# Recognizing the Ribonuclease P Protein with a Minibinder

A surface that mixes lysines and arginines with exposed hydrophobic side chains and open backbone poses a compound problem: a partner must accommodate charge, cover nonpolar area and replace hydrogen bonds to water, all in one pose. Such a site on the ribonuclease P protein component from Campylobacteraceae was the target of a 92-residue minibinder. All structures and binding effects described here were computed, and none should be taken as an experimental measurement.

Target sequence: MIIDRFGSISDSKEFIYVYQNAKKWHCDCAVIYFLESDTTKFAAVSSKKVGKAVIRNRTKRLLRSAFHSFTSELKDGIYIMIAKVGLEKLPYAKIQKSLRWSLGKMDSFK

Starting binder: MFERKKLTKEEIKEGKEKIREVFKSIPSIDEFIENYSDEWWNDFLNEKLKLEKMSNKELKKTKKEYEKHADELESFVYVQIIDYILKERAKQ

Co-folded model of the target and the binder:
């Protein structure tokens, strides 16, 4: 799935590389990985601890939507956001605010 | 026919340590290990046991299915487990 200039991550080797080399930050609603790169990619990741398939899909859609709202301000690179339990119960504005604050702390904005 | 079993706490602890050892270089795996219940781990380790009984042909087919869902953390981990099993078998 493409979000603005950010493509999808489809190769498990690329997930491994980002996990091993990226900055990592614990946000209230997600764990964020950022690897500065000329390549621009994004992945929203969920897990079974988040809930059943409907909840997992909604959680990923919420992360993608919040990420899309930042893309014009973000540095180029590869971003992975792993949802924490309860993300889908938060007001969307709170999800955006928490992610934006964390991305700022990770030096992810131009 | 694979029969799922109820693992003891000791078996779950041992299984967690084996997974940590196999994936010690992947930082996300520590959060995977630390934040899941024993009930979840019982299901996860039973799936690992099921994978360990599969032929290489079956493993490669199953890997393709898990790769379609790499945005699900468990599927990503199962791909890594399958690759590990295949690699270990190739040493024999």
């Amino acid at each position: 799935m493409i979000i603005d200039r950010f493509g999808s991550i489809s190769d498990s080797k690329e997930f491994i590389y980002v996990y091993q080399n990226a900055k990592k930050w614990h946000c209230d609603c997600a764990v964020i990985y950022f690897l500065e790169s000329d390549t621009t990619k994004f992945a929203a990741v969920s897990s079974k601890k988040v809930g059943k398939a409907v909840i997992r899909n909604r959680t990923k859609r919420l992360l993608r939507s919040a990420f899309h709202s930042f893309t014009s301000e973000l540095k180029d690179g590869i971003y992975i956001m792993i949802a924490k339990v309860g993300l889908e119960k938060l007001p969307y504005a709170k999800i955006q605010k928490s992610l934006r604050w964390s991305l700022g702390k990770m030096d992810s904005f131009k | 026919m694979f029969e799922r079993k109820k693992l003891t706490k000791e078996e779950i602890k041992e299984g967690k340590e084996k997974i940590r050892e196999v994936f010690k270089s992947i930082p996300s795996i520590d959060e995977f290990i630390e934040n899941y219940s024993d009930e979840w781990w019982n299901d996860f380790l039973n799936e690992k046991l099921k994978l360990e009984k599969m032929s290489n042909k079956e493993l490669k087919k199953t890997k393709k299915e898990y790769e379609k869902h790499a945005d699900e953390l468990e599927s990503f981990v199962y791909v890594q487990i399958i690759d590990y099993i295949l690699k270990e078998r190739a040493k024999q």

Each variant was made from, and compared with, the current lead, meaning the best design up to that point.

## E72D

The E72D variant was predicted to bind on par with the starting design and was not kept. In a binder loop, E72 had hydrogen-bonded to target S46 and formed salt bridges with R56 and K60. Aspartate, one methylene shorter, only grazed target S46 and S47. New packing of binder I26 on target I16, and binder S28 on target Y33, may have offset the loss.

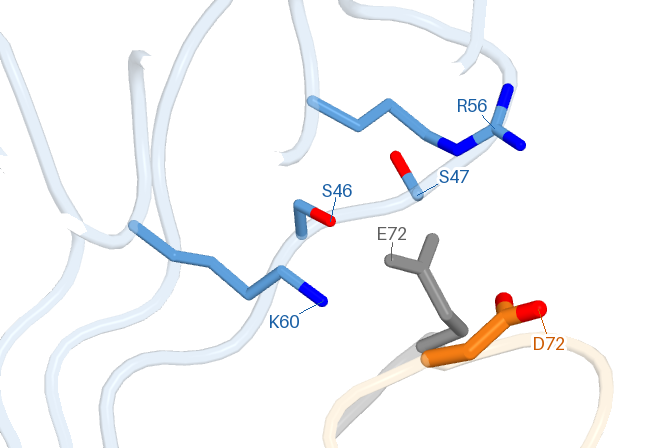
E72D, with the old side chain in gray, the new one in orange, and target S46, S47, R56 and K60 in blue. Throughout, dashed lines are the polar contacts of just the one model drawn; only those that persist from model to model count as bonds in the text.

## E74L

Set against E74L, the current lead remained by far the better predicted binder. E74, in the binder's fifth helix, had rested against target S47 and K48 and hydrogen-bonded to the K48 backbone. Leucine's side chain cannot make that bond, a plausible cause, although the variant could not be placed reliably enough to examine its contacts.

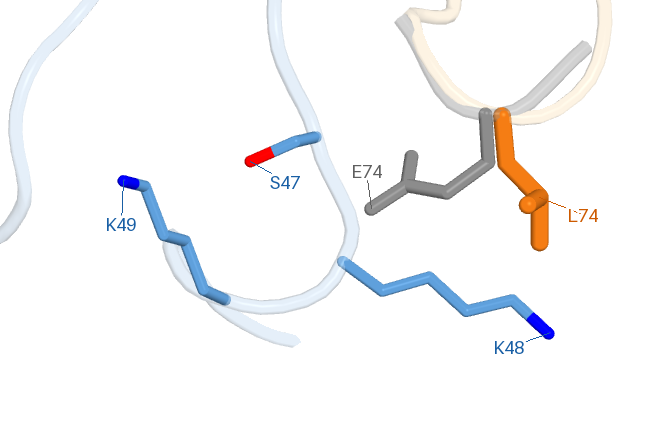
E74L beside target S47, K48 and K49.

## A70L

With A70L, the modelled binder held the target more firmly, and this variant became the current lead. The loop alanine had touched only target F15, whereas leucine reached D11 and S12 as well. The larger side chain probably helped by burying more surface around the exposed aromatic ring.

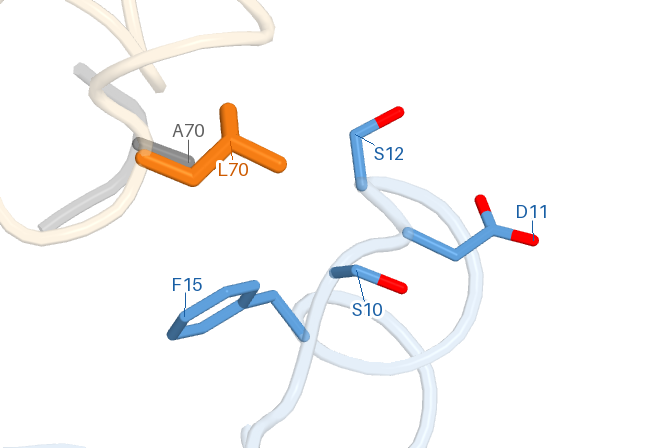
A70L with target S10, D11, S12 and F15.

## E31T

Per the model, E31T probably did not alter affinity, and it was set aside. In the current lead, E31 of the second helix formed a salt bridge with target K24 and a hydrogen bond with H26. Threonine made only glancing contacts, while the backbone of binder E34 gained a hydrogen bond to target K49. Exposed polar pairs often yield little net energy because water competes for both partners, which may have applied here.

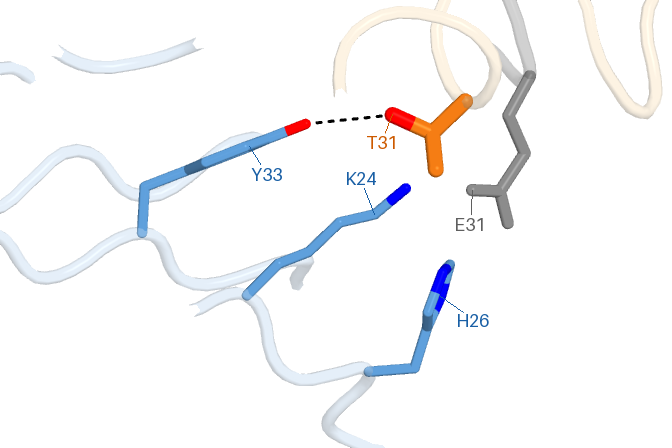
E31T near target K24, H26 and Y33.

## E74D

The model estimated that E74D did not change binding, so the lead kept glutamate. Aspartate preserved the packing against target K48 and the hydrogen bond to its backbone, although both it and binder L73 lost their packing on target S47. Taken with the leucine result, this suggested that a carboxylate able to reach the backbone mattered more than side-chain length.

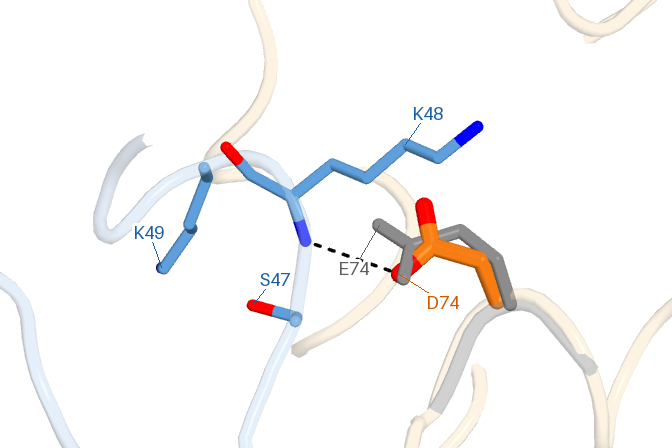
E74D alongside target S47, K48 and K49.

## F32E

Swapped into the current lead, F32E greatly boosted predicted binding and was carried forward. Neither residue at this second-helix position made a lasting contact with the target. Elsewhere, binder W40 gained packing on target K49, binder D43 formed a salt bridge with target K48, and binder E74 replaced binder Y36 as a hydrogen-bond partner of target S47. The benefit was presumably indirect, through an adjusted pose or added negative charge near a basic protein, but the contacts did not establish the cause.

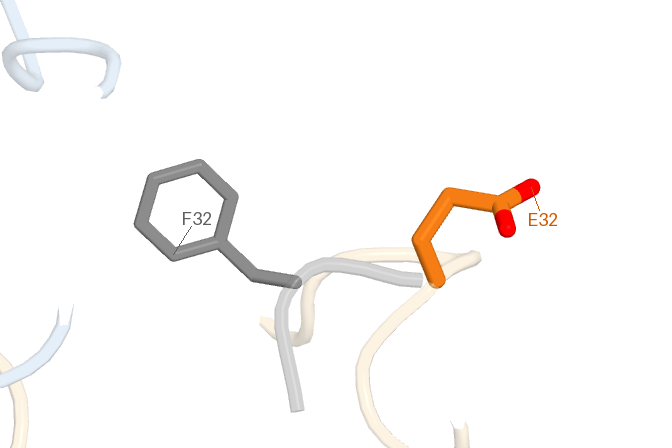
F32E, with the old binder laid onto the new pose and no target residue close enough to draw.

## P27I

Predicted binding of the P27I variant was weaker than that of the current lead, and proline stayed. In the binder's second helix, P27 had lain against target Y19 and Q20. Isoleucine found no stable contact, although the backbone of binder I29 gained a hydrogen bond to target Y33. Proline's ring restricts the backbone and may have set a local shape that hydrophobicity alone could not reproduce.

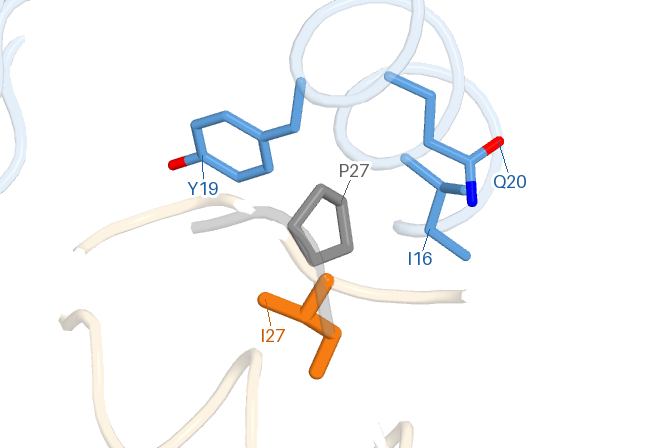
P27I with target I16, Y19 and Q20.

## E74W

E74W left the current lead much the better binder in the prediction and was discarded. Glutamate had hydrogen-bonded to target S47 and the K48 backbone, but tryptophan merely brushed K48. Binder W40 and D43 also lost their contacts with target K49 and K48, respectively, and new contacts from binder I26, E31 and N35 did not compensate. Like leucine, the indole lacked an acceptor for the backbone NH, again pointing to the carboxylate.

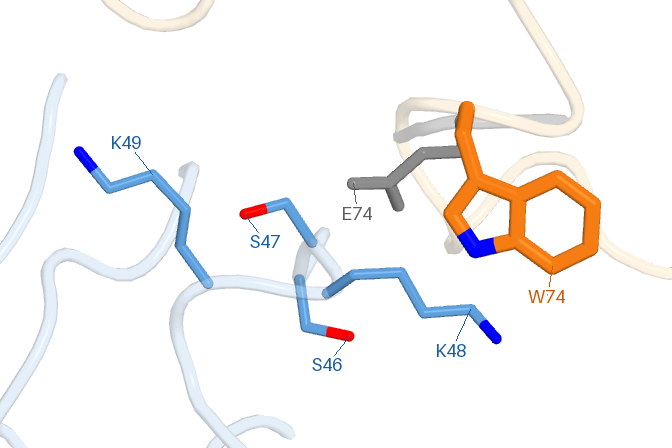
E74W beside target S46, S47, K48 and K49.

## S28W

With S28W, the binder was predicted to hold the target less firmly, and the edit was dropped. The second-helix serine had touched target Y19, while tryptophan spread across Y19, K24 and Y33 and hydrogen-bonded to the Y19 backbone. Meanwhile, the links from binder D43 to target K48 and binder E74 to target S47 disappeared. Accommodating the large ring may have shifted the binder at a cost greater than the local gain.

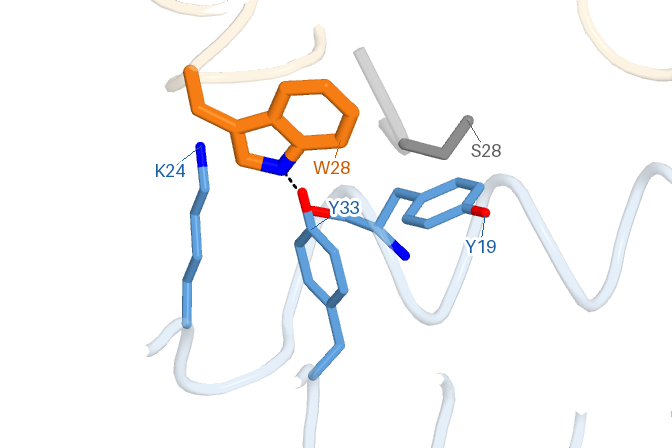
S28W near target Y19, K24 and Y33, with the old binder laid onto the new pose.

## E67R

According to the model, E67R probably left affinity unchanged, and it was not adopted. E67, in the binder's fourth helix, had hydrogen-bonded to target S12, whereas arginine had no regular partner. Binder S28 and E31 gained contacts as D43, L73 and E74 lost some. Tolerance of a charge reversal suggested that this position was peripheral.

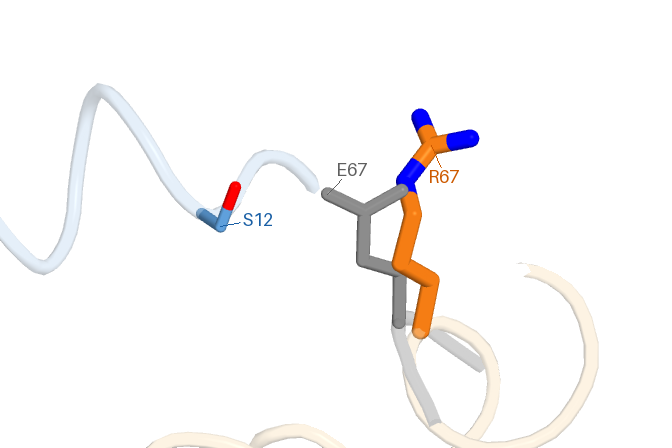
E67R next to target S12.

## D30F

The model estimated that D30F boosted binding, making this variant the current lead. D30, in the second helix, had formed a salt bridge with target K49, yet phenylalanine made no persistent contact. Binder S28 gained packing on target Y33 and binder E31 paired with target K24, while the bonds from binder D43 to target K48 and binder E74 to target S47 were lost. The same shifts had accompanied the neutral E67R, so the contacts did not explain the gain.

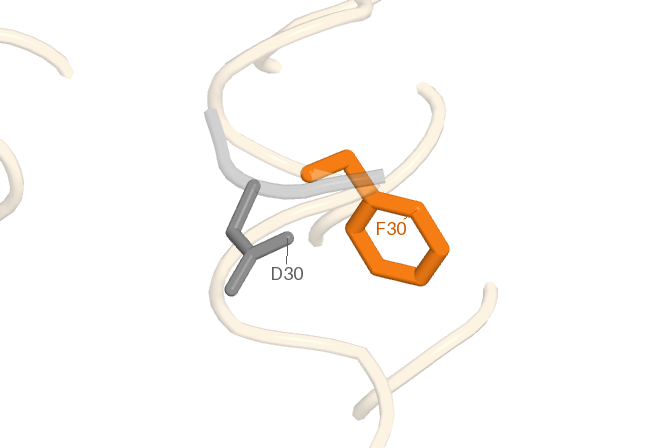
D30F, with the old binder superimposed on the new pose and no target residue near enough to show.

## D71T

Introduced into the current lead, D71T did not alter computed binding and was not retained. The loop aspartate had formed salt bridges with target K60 and R64, plus a backbone-to-backbone hydrogen bond with S46. Threonine kept the backbone bond and hydrogen-bonded to K60, suggesting that the charge was dispensable.

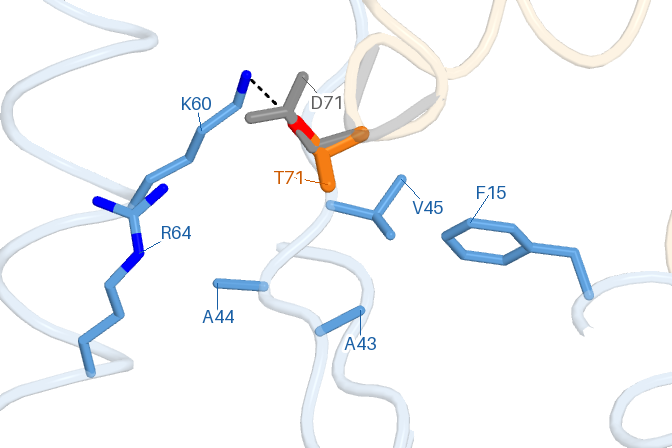
D71T among target F15, A43, A44, V45, K60 and R64.

## D71W

For the D71W variant, predicted binding was level with that of the current lead, so aspartate remained. Tryptophan lay against target K60 without either salt bridge, and binder E72 lost its hydrogen bond to target S46. The main-chain bond from position 71 to S46 survived with all three side chains, which probably accounted for the tolerance.

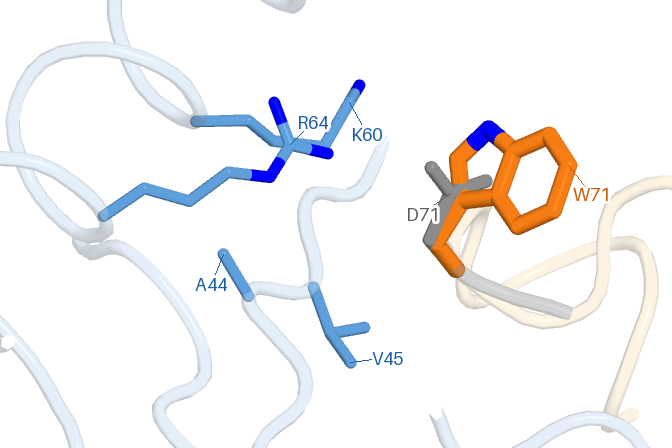
D71W with target A44, V45, K60 and R64.

## S25G

With S25G in place, the variant matched the current lead in predicted binding, and the lead stood. This binder loop residue hydrogen-bonded to target Q20 through its backbone both before and after the edit. The serine hydroxyl evidently added little.

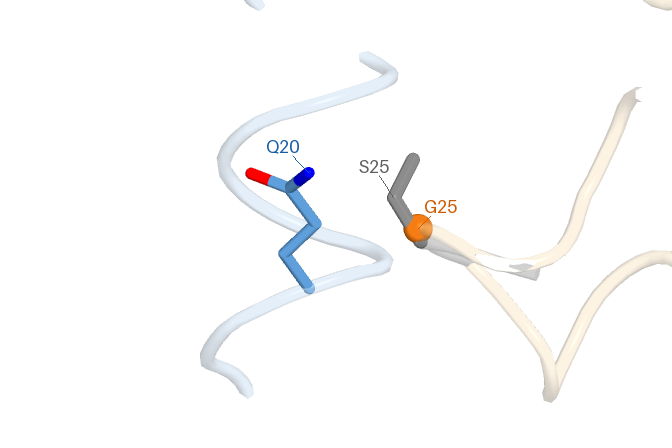
S25G beside target Q20.

## Y36K

With Y36K, the modelled binder gripped the target less firmly, and tyrosine was retained. From a binder loop, Y36 had packed against target K49, while lysine only skimmed S47 and K49. Packing of binder I26 on target I16 and binder L73 on target V45 was also lost. An aromatic ring can lie along a lysine's methylene chain, whereas another positive charge was probably repelled.

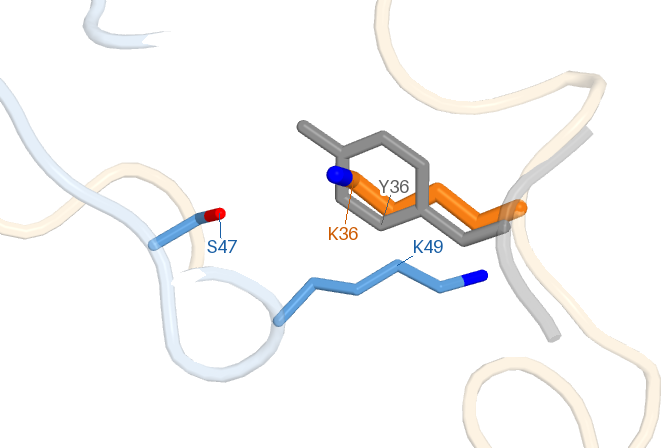
Y36K near target S47 and K49.

## S75D

Per the model, S75D probably had no effect on affinity, and it was not carried forward. Neither serine nor aspartate at this fifth-helix position engaged the target consistently. Adding negative charge was apparently not enough in itself, even against a basic partner.

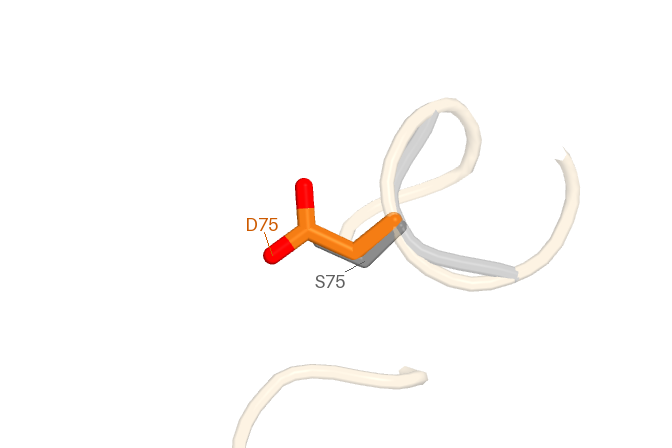
S75D, with no target residue close enough to draw.

## The final design

The best design combined A70L, F32E and D30F. It was predicted to bind far better than the starting design, and its interface was modelled with confidence.

Final binder: MFERKKLTKEEIKEGKEKIREVFKSIPSIFEEIENYSDEWWNDFLNEKLKLEKMSNKELKKTKKEYEKHLDELESFVYVQIIDYILKERAKQ

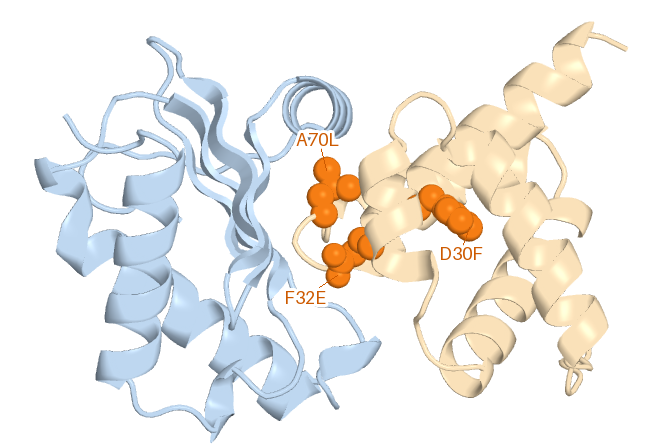
The whole final complex, with the target in pale blue, the binder in pale orange and the side chains that differ from the start as orange spheres.

## What this target wants from a binder

The predictions favored a binder that engaged the target's backbone. Binder positions 71 and 73 paired with target S46 through the main chain, and position 74 did best with glutamate or aspartate bonded to the K48 backbone. The salt bridges from binder E31, D71 and E72 could be given up one position at a time without a clear penalty.

Around that anchor, the predictions favored nonpolar cover: leucine at binder position 70 over target F15, tyrosine at 36 against target K49, and proline at 27, possibly for its shape. Binder I26, I29, F76 and Q80 also covered the target's F15, I16 and Y19 patch, although they were never varied. Glutamate at binder position 32 and phenylalanine at 30 were preferred without direct contact, so their value may be specific to this scaffold.

The predictions disfavored large nonpolar residues at binder position 74, lysine at 36, isoleucine at 27 and tryptophan at 28, despite the extra contacts that this last residue made.